# An antibody Fv against a CHY-type domain

The starting design was an antibody Fv set against a CHY-type domain-containing protein from Lactobacillales. Its heavy chain lay across an acidic helix and the following loop, while its light chain reached a neighboring, lysine-bearing helix.

Target: MPNDEKINGLLVDDESRCQHYHTELDIVALKCFQCQKYYACYQCHDSLEDHKFRAYPCQLKEDKVLICGVCRHEMTIEEYQEAVACPNCHSSFNPACSKHYDIYFAK

Starting design: VH: EVQLVQSGAEVKKPGESLKISCKGSGYGFTFMTLGWVRQMPGKGLEWMGIIFLYTGEARYSPSFQGQVTISADKSITTAYLQWSSLKASDTAMYYCARQSRKENKMYWGQGTLVTVSS VL: DIVMTQTPLSSPVTLGQPASISCRSSQSLEDSDGYITLSWLQQRPGQPPRLLIYDVSERLSGVPDRFSGSGAGTDFTLKISRVEAEDVGVYYCMQALQLLYTFGGGTKVEIK

The predicted pose of the binder on its target:
């Protein structure tokens, strides 16, 4: 079934690119554990919400926490961490996103 | 932990077909993108193509387009590299490989030596 | 395609001496954050390749600190500060920014 999940942020297109991250590869949005909504990046979340982005617990292995901005395919944390590109639409993910794992995922 | 185990060495004649395999083990195999790498005797590494295991779609580098077929069987967590008609110039070591974003690891199969001679 | 050019093709070194390997990309490997997706692989004789360094300078766990990577833009260097016998093999740079990834031509390090 098509996935119409909303991606929030200071967006510059409909594929999850935002004012902070907008290369061709910046197509992944991430769920804040507190508000349970997808944001293009933590800075977008923090500018739109009254709380800091809450990292999602890695122990919740069945929860969908990442979404591909191109095709709206949802992923668990482990599925995302194993993938170099969207498993469904094959769009490449930004390899540097691993630099922000401590912001997005809680151990 | 994912490990990649390849099928054994092959000795073939020109014109014969061949299908070699790369079996993955461990959680998450179907969400991966797996590639095949050729190493001709005494030469460097070259990507032949990749397969997106979730969809089964393969993509080829230009010099390998139409020369080989990359496929997979998700039910047994196995990817394949296949020739319909081997040439002597296909003599090489063939590796399957993938990169994991978790821990920034790269995984390589042990290699499959293919020898094609009269 | 991003072309990766390595020099030298062969680097014979005396045991305990340094080695330096250069790699140049045909285009910038930087993303919008300034992060650079350049890797170095080692292939020991008779073995499959293995990843040594990712993101220009980040060593994988278990890689000795005598290996160091540096560079920016399109020019990158792998250095081995004191070559040991186990370091013999072929070293490849690889861009990991765009699928399909591409390799440099390789540099053979050997003890003379």
């Amino acid at each position: 079934m098509p996935n119409d999940e909303k991606i929030n942020g200071l967006l510059v297109d409909d594929e999850s690119r935002c004012q902070h991250y907008h290369t061709e590869l910046d197509i992944v949005a991430l769920k804040c554990f507190q508000c349970q909504k997808y944001y293009a990046c933590y800075q977008c979340h923090d500018s739109l919400e009254d709380h800091k982005f809450r990292a999602y617990p890695c122990q919740l292995k069945e929860d969908k926490v990442l979404i591909c901005g191109v095709c709206r395919h949802e992923m668990t944390i482990e599925e995302y961490q194993e993938a170099v590109a969207c498993p469904n639409c094959h769009s490449s993910f930004n390899p540097a996103c691993s630099k922000h794992y401590d912001i997005y995922f809680a151990k | 932990e994912v490990q990649l185990v390849q099928s054994g060495a092959e000795v073939k004649k020109p014109g014969e077909s061949l299908k070699i395999s790369c079996k993955g083990s461990g959680y998450g195999f179907t969400f991966m993108t797996l590639g095949w790498v050729r190493q001709m005797p005494g030469k460097g590494l070259e990507w032949m193509g990749i397969i997106f295991l979730y969809t089964g779609e393969a993509r080829y580098s230009p010099s390998f387009q139409g020369q080989v077929t990359i496929s997979a069987d998700k039910s047994i967590t196995t990817a394949y590299l296949q020739w319909s008609s081997l040439k002597a110039s296909d003599t090489a070591m063939y590796y399957c490989a993938r990169q994991s974003r978790k821990e920034n690891k790269m995984y390589w199969g042990q290699g499959t030596l293919v020898t094609v001679s009269s | 395609d991003i072309v990766m050019t390595q020099t030298p093709l062969s680097s014979p070194v005396t045991l305990g001496q340094p080695a330096s390997i250069s790699c140049r990309s045909s285009q910038s490997l930087e993303d919008s954050d300034g992060y650079i997706t350049l890797s170095w692989l080692q292939q020991r004789p008779g073995q499959p390749p293995r990843l040594l360094i990712y993101d220009v300078s980040e060593r994988l766990s278990g890689v000795p600190d005598r290996f160091s990577g540096s560079g920016a833009g399109t020019d990158f260097t792998l250095k081995i500060s004191r070559v040991e016998a186990e370091d013999v093999g072929v070293y490849y740079c690889m861009q990991a920014l765009q699928l399909l990834y591409t390799f440099g031509g390789g540099t053979k390090v050997e003890i003379k």

All structures here were computed, so every effect on binding is a prediction rather than a measurement. Binder residues carry H: or L:, target residues have no prefix, and numbering is sequential along each chain.

H:Y27 and H:F31 rested on E78 and E79, while H:R98 formed a salt bridge and H:S100 a hydrogen bond with E82. CDR-H2 covered H73, P87, N88 and H90, and L:D55 paired with K99.

## CDR-L1 and CDR-H3

The first step, L:S32D, replaced a serine that only grazed H22, T23 and D26. Predicted binding was about the same, and the change was dropped. The aspartate hydrogen-bonded to the H22 backbone and packed against T23, gains perhaps offset by repulsion from D26.

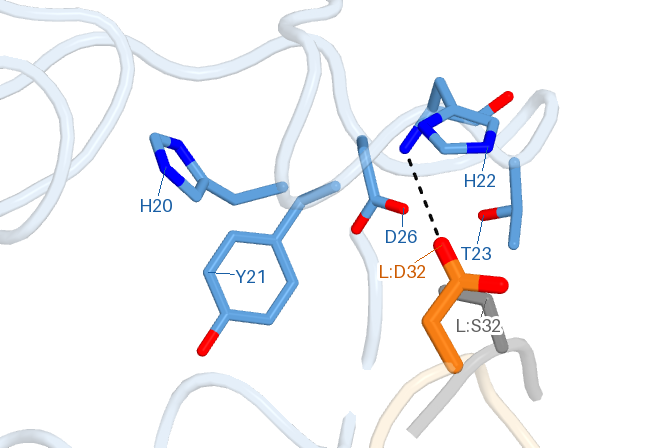
L:S32D beside H22, T23 and D26, with the old side chain gray, the new one orange and target residues blue. The close-ups each come from a single predicted structure, whose polar contacts are dashed; the description keeps to bonds found in a majority of the models.

Next came H:R101Q + L:Y35V. The arginine had hydrogen-bonded to the A83 and N94 backbones, and the tyrosine had leaned on A96 and K99. The pair was predicted to bind better and became the running best. Glutamine hydrogen-bonded to the backbones of Y80 and A83 and the side chains of Y80 and Y101. Valine kept the tyrosine's partners, and L:D31 gained a bond to the A96 backbone. This step alone could not divide the credit.

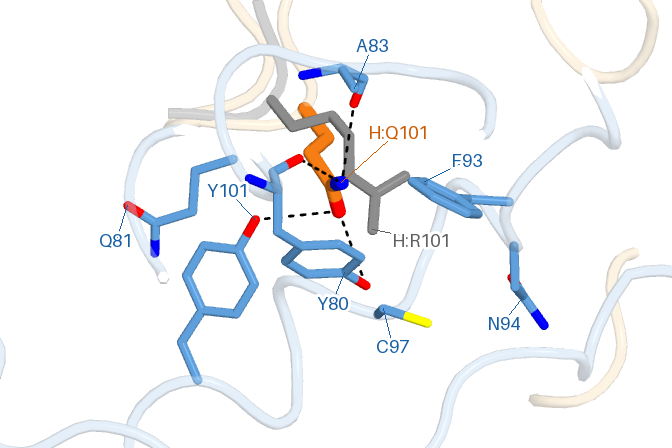
H:R101Q among Y80, Q81, A83, N94 and Y101.

L:V35D then put a charge where valine touched A96 and K99. The prediction hardly moved, so valine stayed. Aspartate retained that packing and added a salt bridge to K99, which may only have repaid the cost of shedding water from the charges.

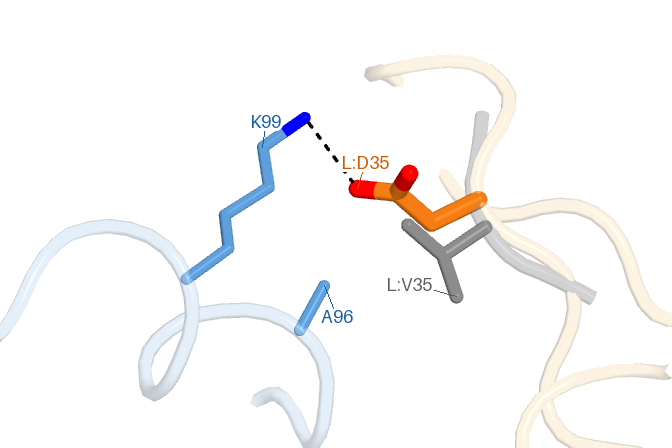
L:V35D beside A96 and K99.

H:Q101R exchanged the glutamine bonded to Y80, A83 and Y101 for the original arginine. It was predicted to bind about as well, and glutamine was retained. Arginine reached the N94 backbone again, while L:D55 lost its bridge to K99. Since either residue served, the earlier gain probably owed more to L:Y35V.

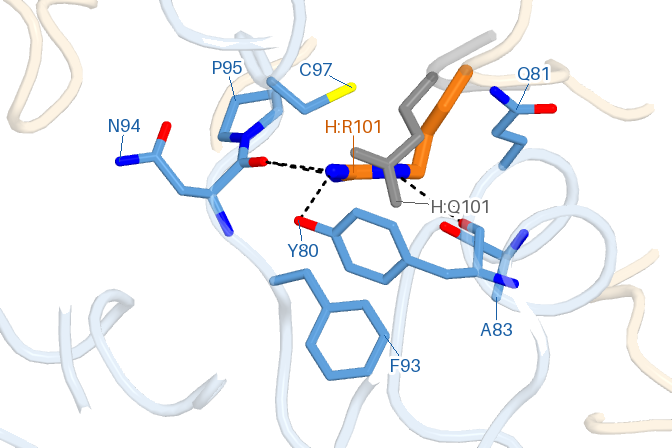
H:Q101R near Y80, Q81, A83 and N94.

H:Y54F + H:Q101R + L:V35Y removed the hydroxyl from a ring lying on H73 and P87, and reverted both the glutamine by Y80 and the valine by A96 and K99. This combination was predicted to bind worse and was discarded. Its pose was too uncertain for contacts to explain why.

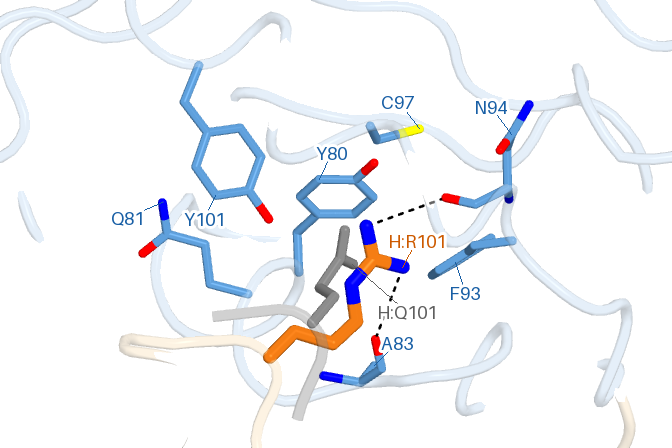
H:Q101R with Y80, Q81, A83 and Y101.

L:S32L + L:L99Y replaced a serine that now hydrogen-bonded to D26 and N94, and a leucine resting on V84. Modelled binding held level, and neither change was kept. The new leucine found no stable partner, the tyrosine merely brushed H90 and S92, and L:D31 and L:D55 lost contacts. Why those losses cost so little was unclear.

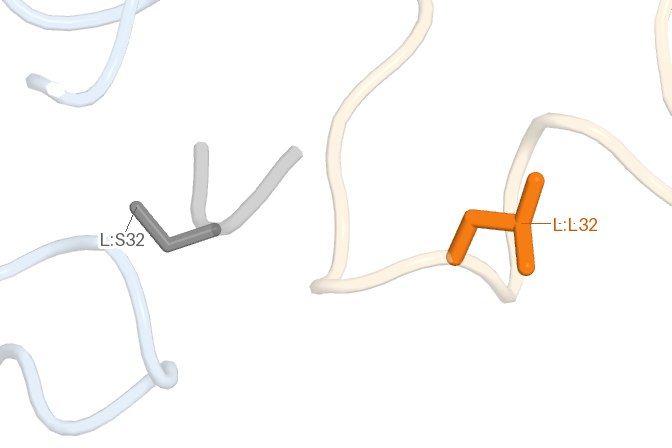
L:S32L, with the old binder overlaid on the new pose and no target residue near enough to draw.

## Around the acidic helix

H:G28L added a side chain where glycine had scarcely reached E82. Predicted to bind better, it became the running best. Leucine lay against E78, E79 and E82, and H:Y27 gained a hydrogen bond to E78. Glutamates have nonpolar stems beneath their charged tips, and leucine probably covered these, showing how an acidic surface can welcome a hydrophobic residue.

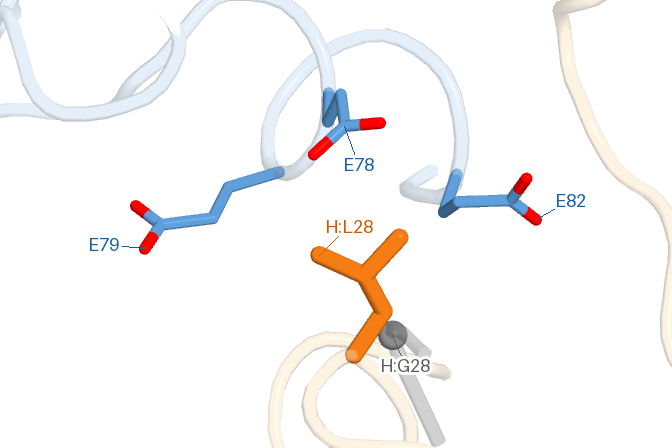
H:G28L against E78, E79 and E82.

In H:F31Y + L:S32D, the outgoing phenylalanine had packed against E79 and P87, and the serine had touched T23 and bonded to D26 and N94. The pair was predicted to bind worse and was set aside. Tyrosine added a hydrogen bond to E79, but H:S100 lost its bond to E82. Aspartate gave up the serine's bonds and brought like charge near D26. Either site might have contributed.

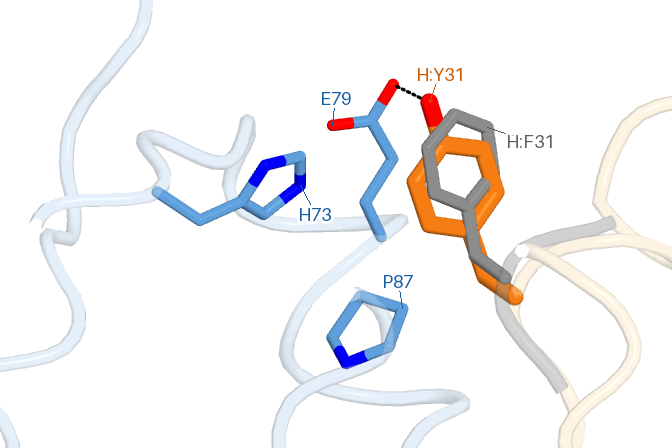
H:F31Y near H73, E79 and P87.

H:F31Y + L:L60A + L:L99T altered the same phenylalanine, a leucine without lasting target contact, and the leucine on V84. Predicted binding was worse, leaving the running best in place. Tyrosine again bonded to E79, while threonine only skimmed V84 and S92. H:M32, H:S100 and H:K102 lost contacts with Q81 or E82, suggesting a looser hold on the helix.

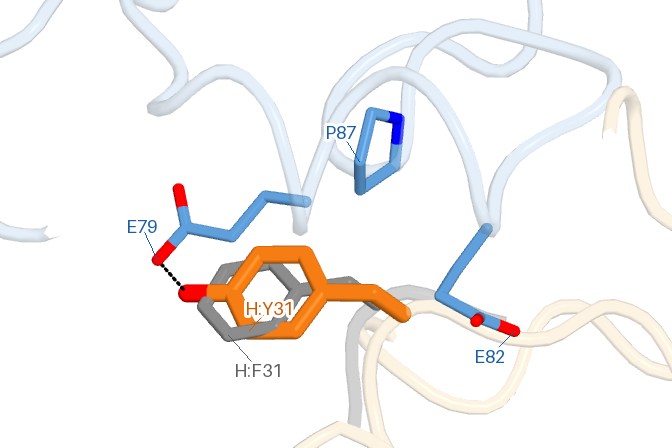
H:F31Y beside E79, E82 and P87.

H:F31Y then appeared alone, at the ring facing E79 and P87. It made little difference to predicted binding and was not adopted. The new bond to E79 apparently balanced the loss of H:M32 and H:S100 contacts with E82. The preceding setbacks therefore probably required the accompanying changes.

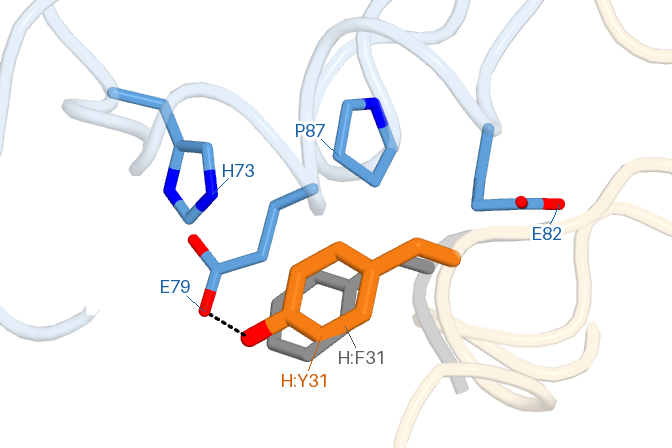
H:F31Y with H73, E79, E82 and P87.

H:S100D replaced a serine that hydrogen-bonded to E82 and the Q81 backbone. The design was predicted to bind far worse, and serine stayed. Both bonds vanished, and aspartate sat close to the negative E82. Trading a small hydrogen-bond donor for a repelling charge was the likely cause.

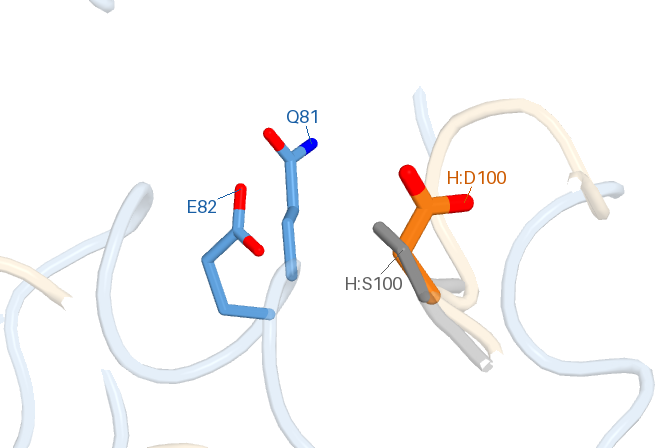
H:S100D next to Q81 and E82.

H:L28G + H:Y54F + H:Q99L removed the leucine covering the glutamates, trimmed the tyrosine on H73, P87 and N88, and replaced a glutamine marginally touching E82 and V84. The trio was predicted to bind worse and was dropped. H:L99 packed against V84 and H:K102 bridged to E82, but phenylalanine lost N88 and glycine surrendered the helix packing. Undoing H:G28L plausibly accounted for part of the decline.

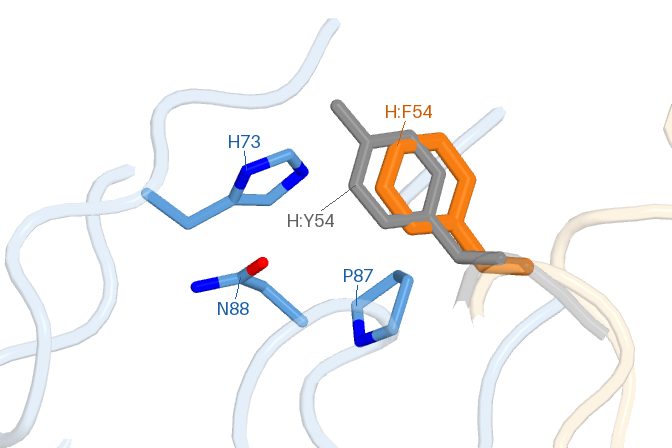
H:Y54F beside H73, P87 and N88.

## The loops flanking the helices

L:S32N lengthened the polar residue that touched T23 and bonded to D26 and N94. With predicted binding essentially unchanged, serine remained. Asparagine kept only the T23 contact, suggesting that the serine's hydrogen bonds were dispensable.

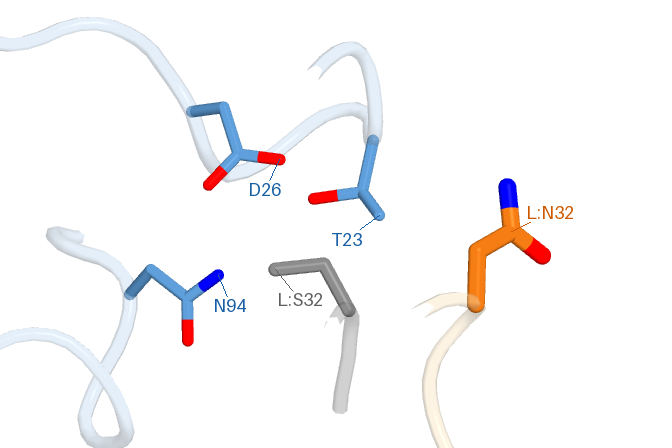
L:S32N near T23, D26 and N94.

H:Q101R returned, now alongside H:L28, again replacing the glutamine bonded to Y80, A83 and Y101. Once more the prediction was similar, and glutamine stayed. Arginine packed against Y80, Q81 and A83 and bonded to the N94 backbone, while the L:D55 bridge disappeared. This site seemed to accept either long polar side chain.

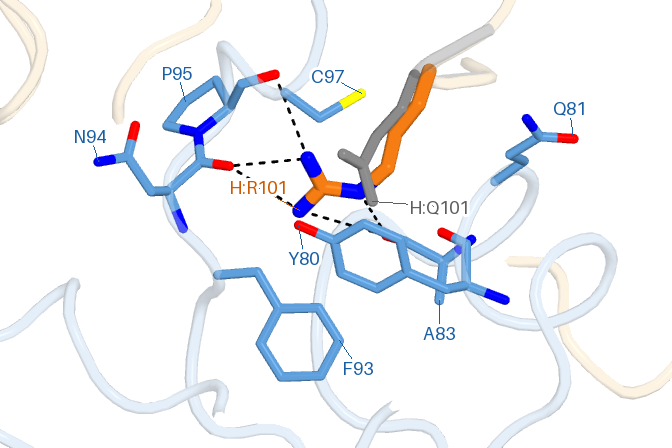
H:Q101R among Y80, Q81, A83 and N94.

H:L28W + H:Y54F enlarged the leucine on E78, E79 and E82 and altered the tyrosine on H73, P87 and N88. The result was predicted to bind far worse and was rejected. Phenylalanine kept the tyrosine's partners, but tryptophan held only E82, and H:Y27 and H:M32 lost helix contacts. Tryptophan may have been too bulky, although H:Y54F was never tested alone and could have shared the blame.

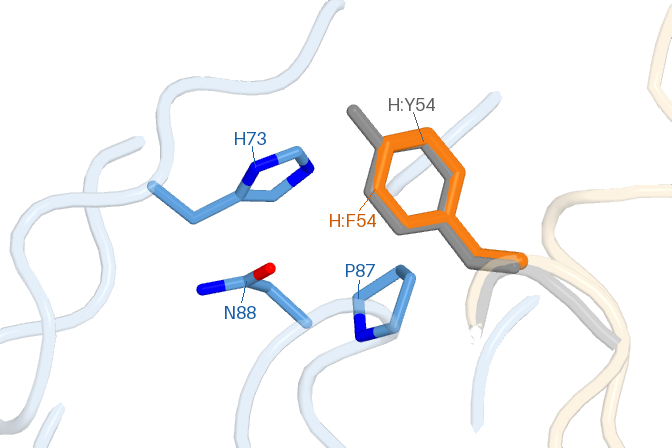
H:Y54F with H73, P87 and N88.

L:S32D + L:D33E + L:V35D replaced the serine bonded to D26 and N94, an aspartate glancing off Y21, A96 and H100, and the valine on A96 and K99. Together they were predicted to bind better and became the running best. L:D35 packed against A96 and bridged to K99 as L:D55 let go. However, L:D32 hardly met T23, L:E33 approached the like-charged D26, and L:L99 left V84. These contacts did not explain the gain. L:S32D and L:V35D had each been neutral in earlier designs, so L:D33E or the combination may have mattered.

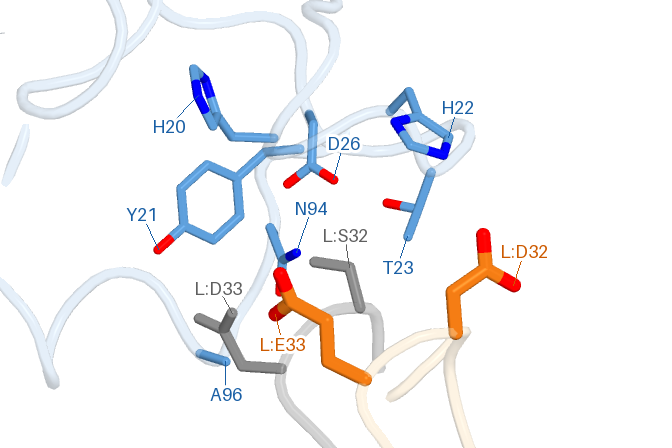
L:D33E and L:S32D near Y21, T23, D26, N94 and A96.

## The whole interface

The overall best carried H:G28L + H:R101Q + L:S32D + L:D33E + L:Y35D. It was predicted to bind far better than the start, with moderate confidence in the modelled interface.

Final design: VH: EVQLVQSGAEVKKPGESLKISCKGSGYLFTFMTLGWVRQMPGKGLEWMGIIFLYTGEARYSPSFQGQVTISADKSITTAYLQWSSLKASDTAMYYCARQSQKENKMYWGQGTLVTVSS VL: DIVMTQTPLSSPVTLGQPASISCRSSQSLEDDEGDITLSWLQQRPGQPPRLLIYDVSERLSGVPDRFSGSGAGTDFTLKISRVEAEDVGVYYCMQALQLLYTFGGGTKVEIK

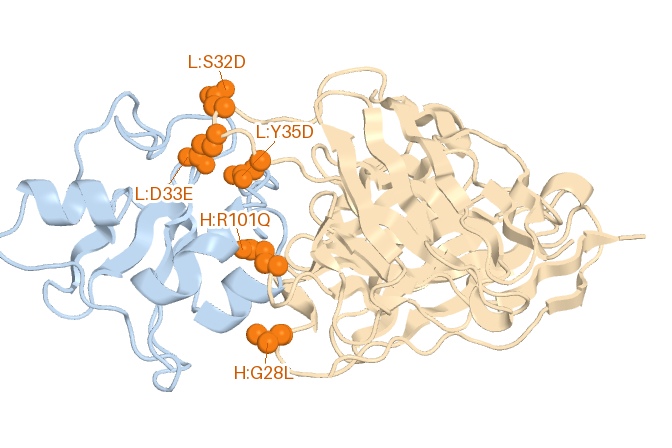
The final complex, with the target pale blue, the binder pale orange and side chains that differ from the start as orange spheres.

The predictions favored a heavy chain fitted closely to the helix from E78 to E82: leucine at H:28 over the glutamate stems, an aromatic ring at H:31, and a small hydrogen-bond donor at H:100 beside the H:R98 salt bridge. Glutamine or arginine suited H:101, while CDR-H2, with H:Y54 retained, covered P87, N88 and H90. In the light chain, they favored valine or aspartate at L:35, facing A96 and K99, and tolerated several residues at L:32. They argued most clearly against negative charge at H:100, and also against glycine at H:28. Tryptophan at H:28 and phenylalanine at H:54 looked risky, though only on the evidence of combined changes.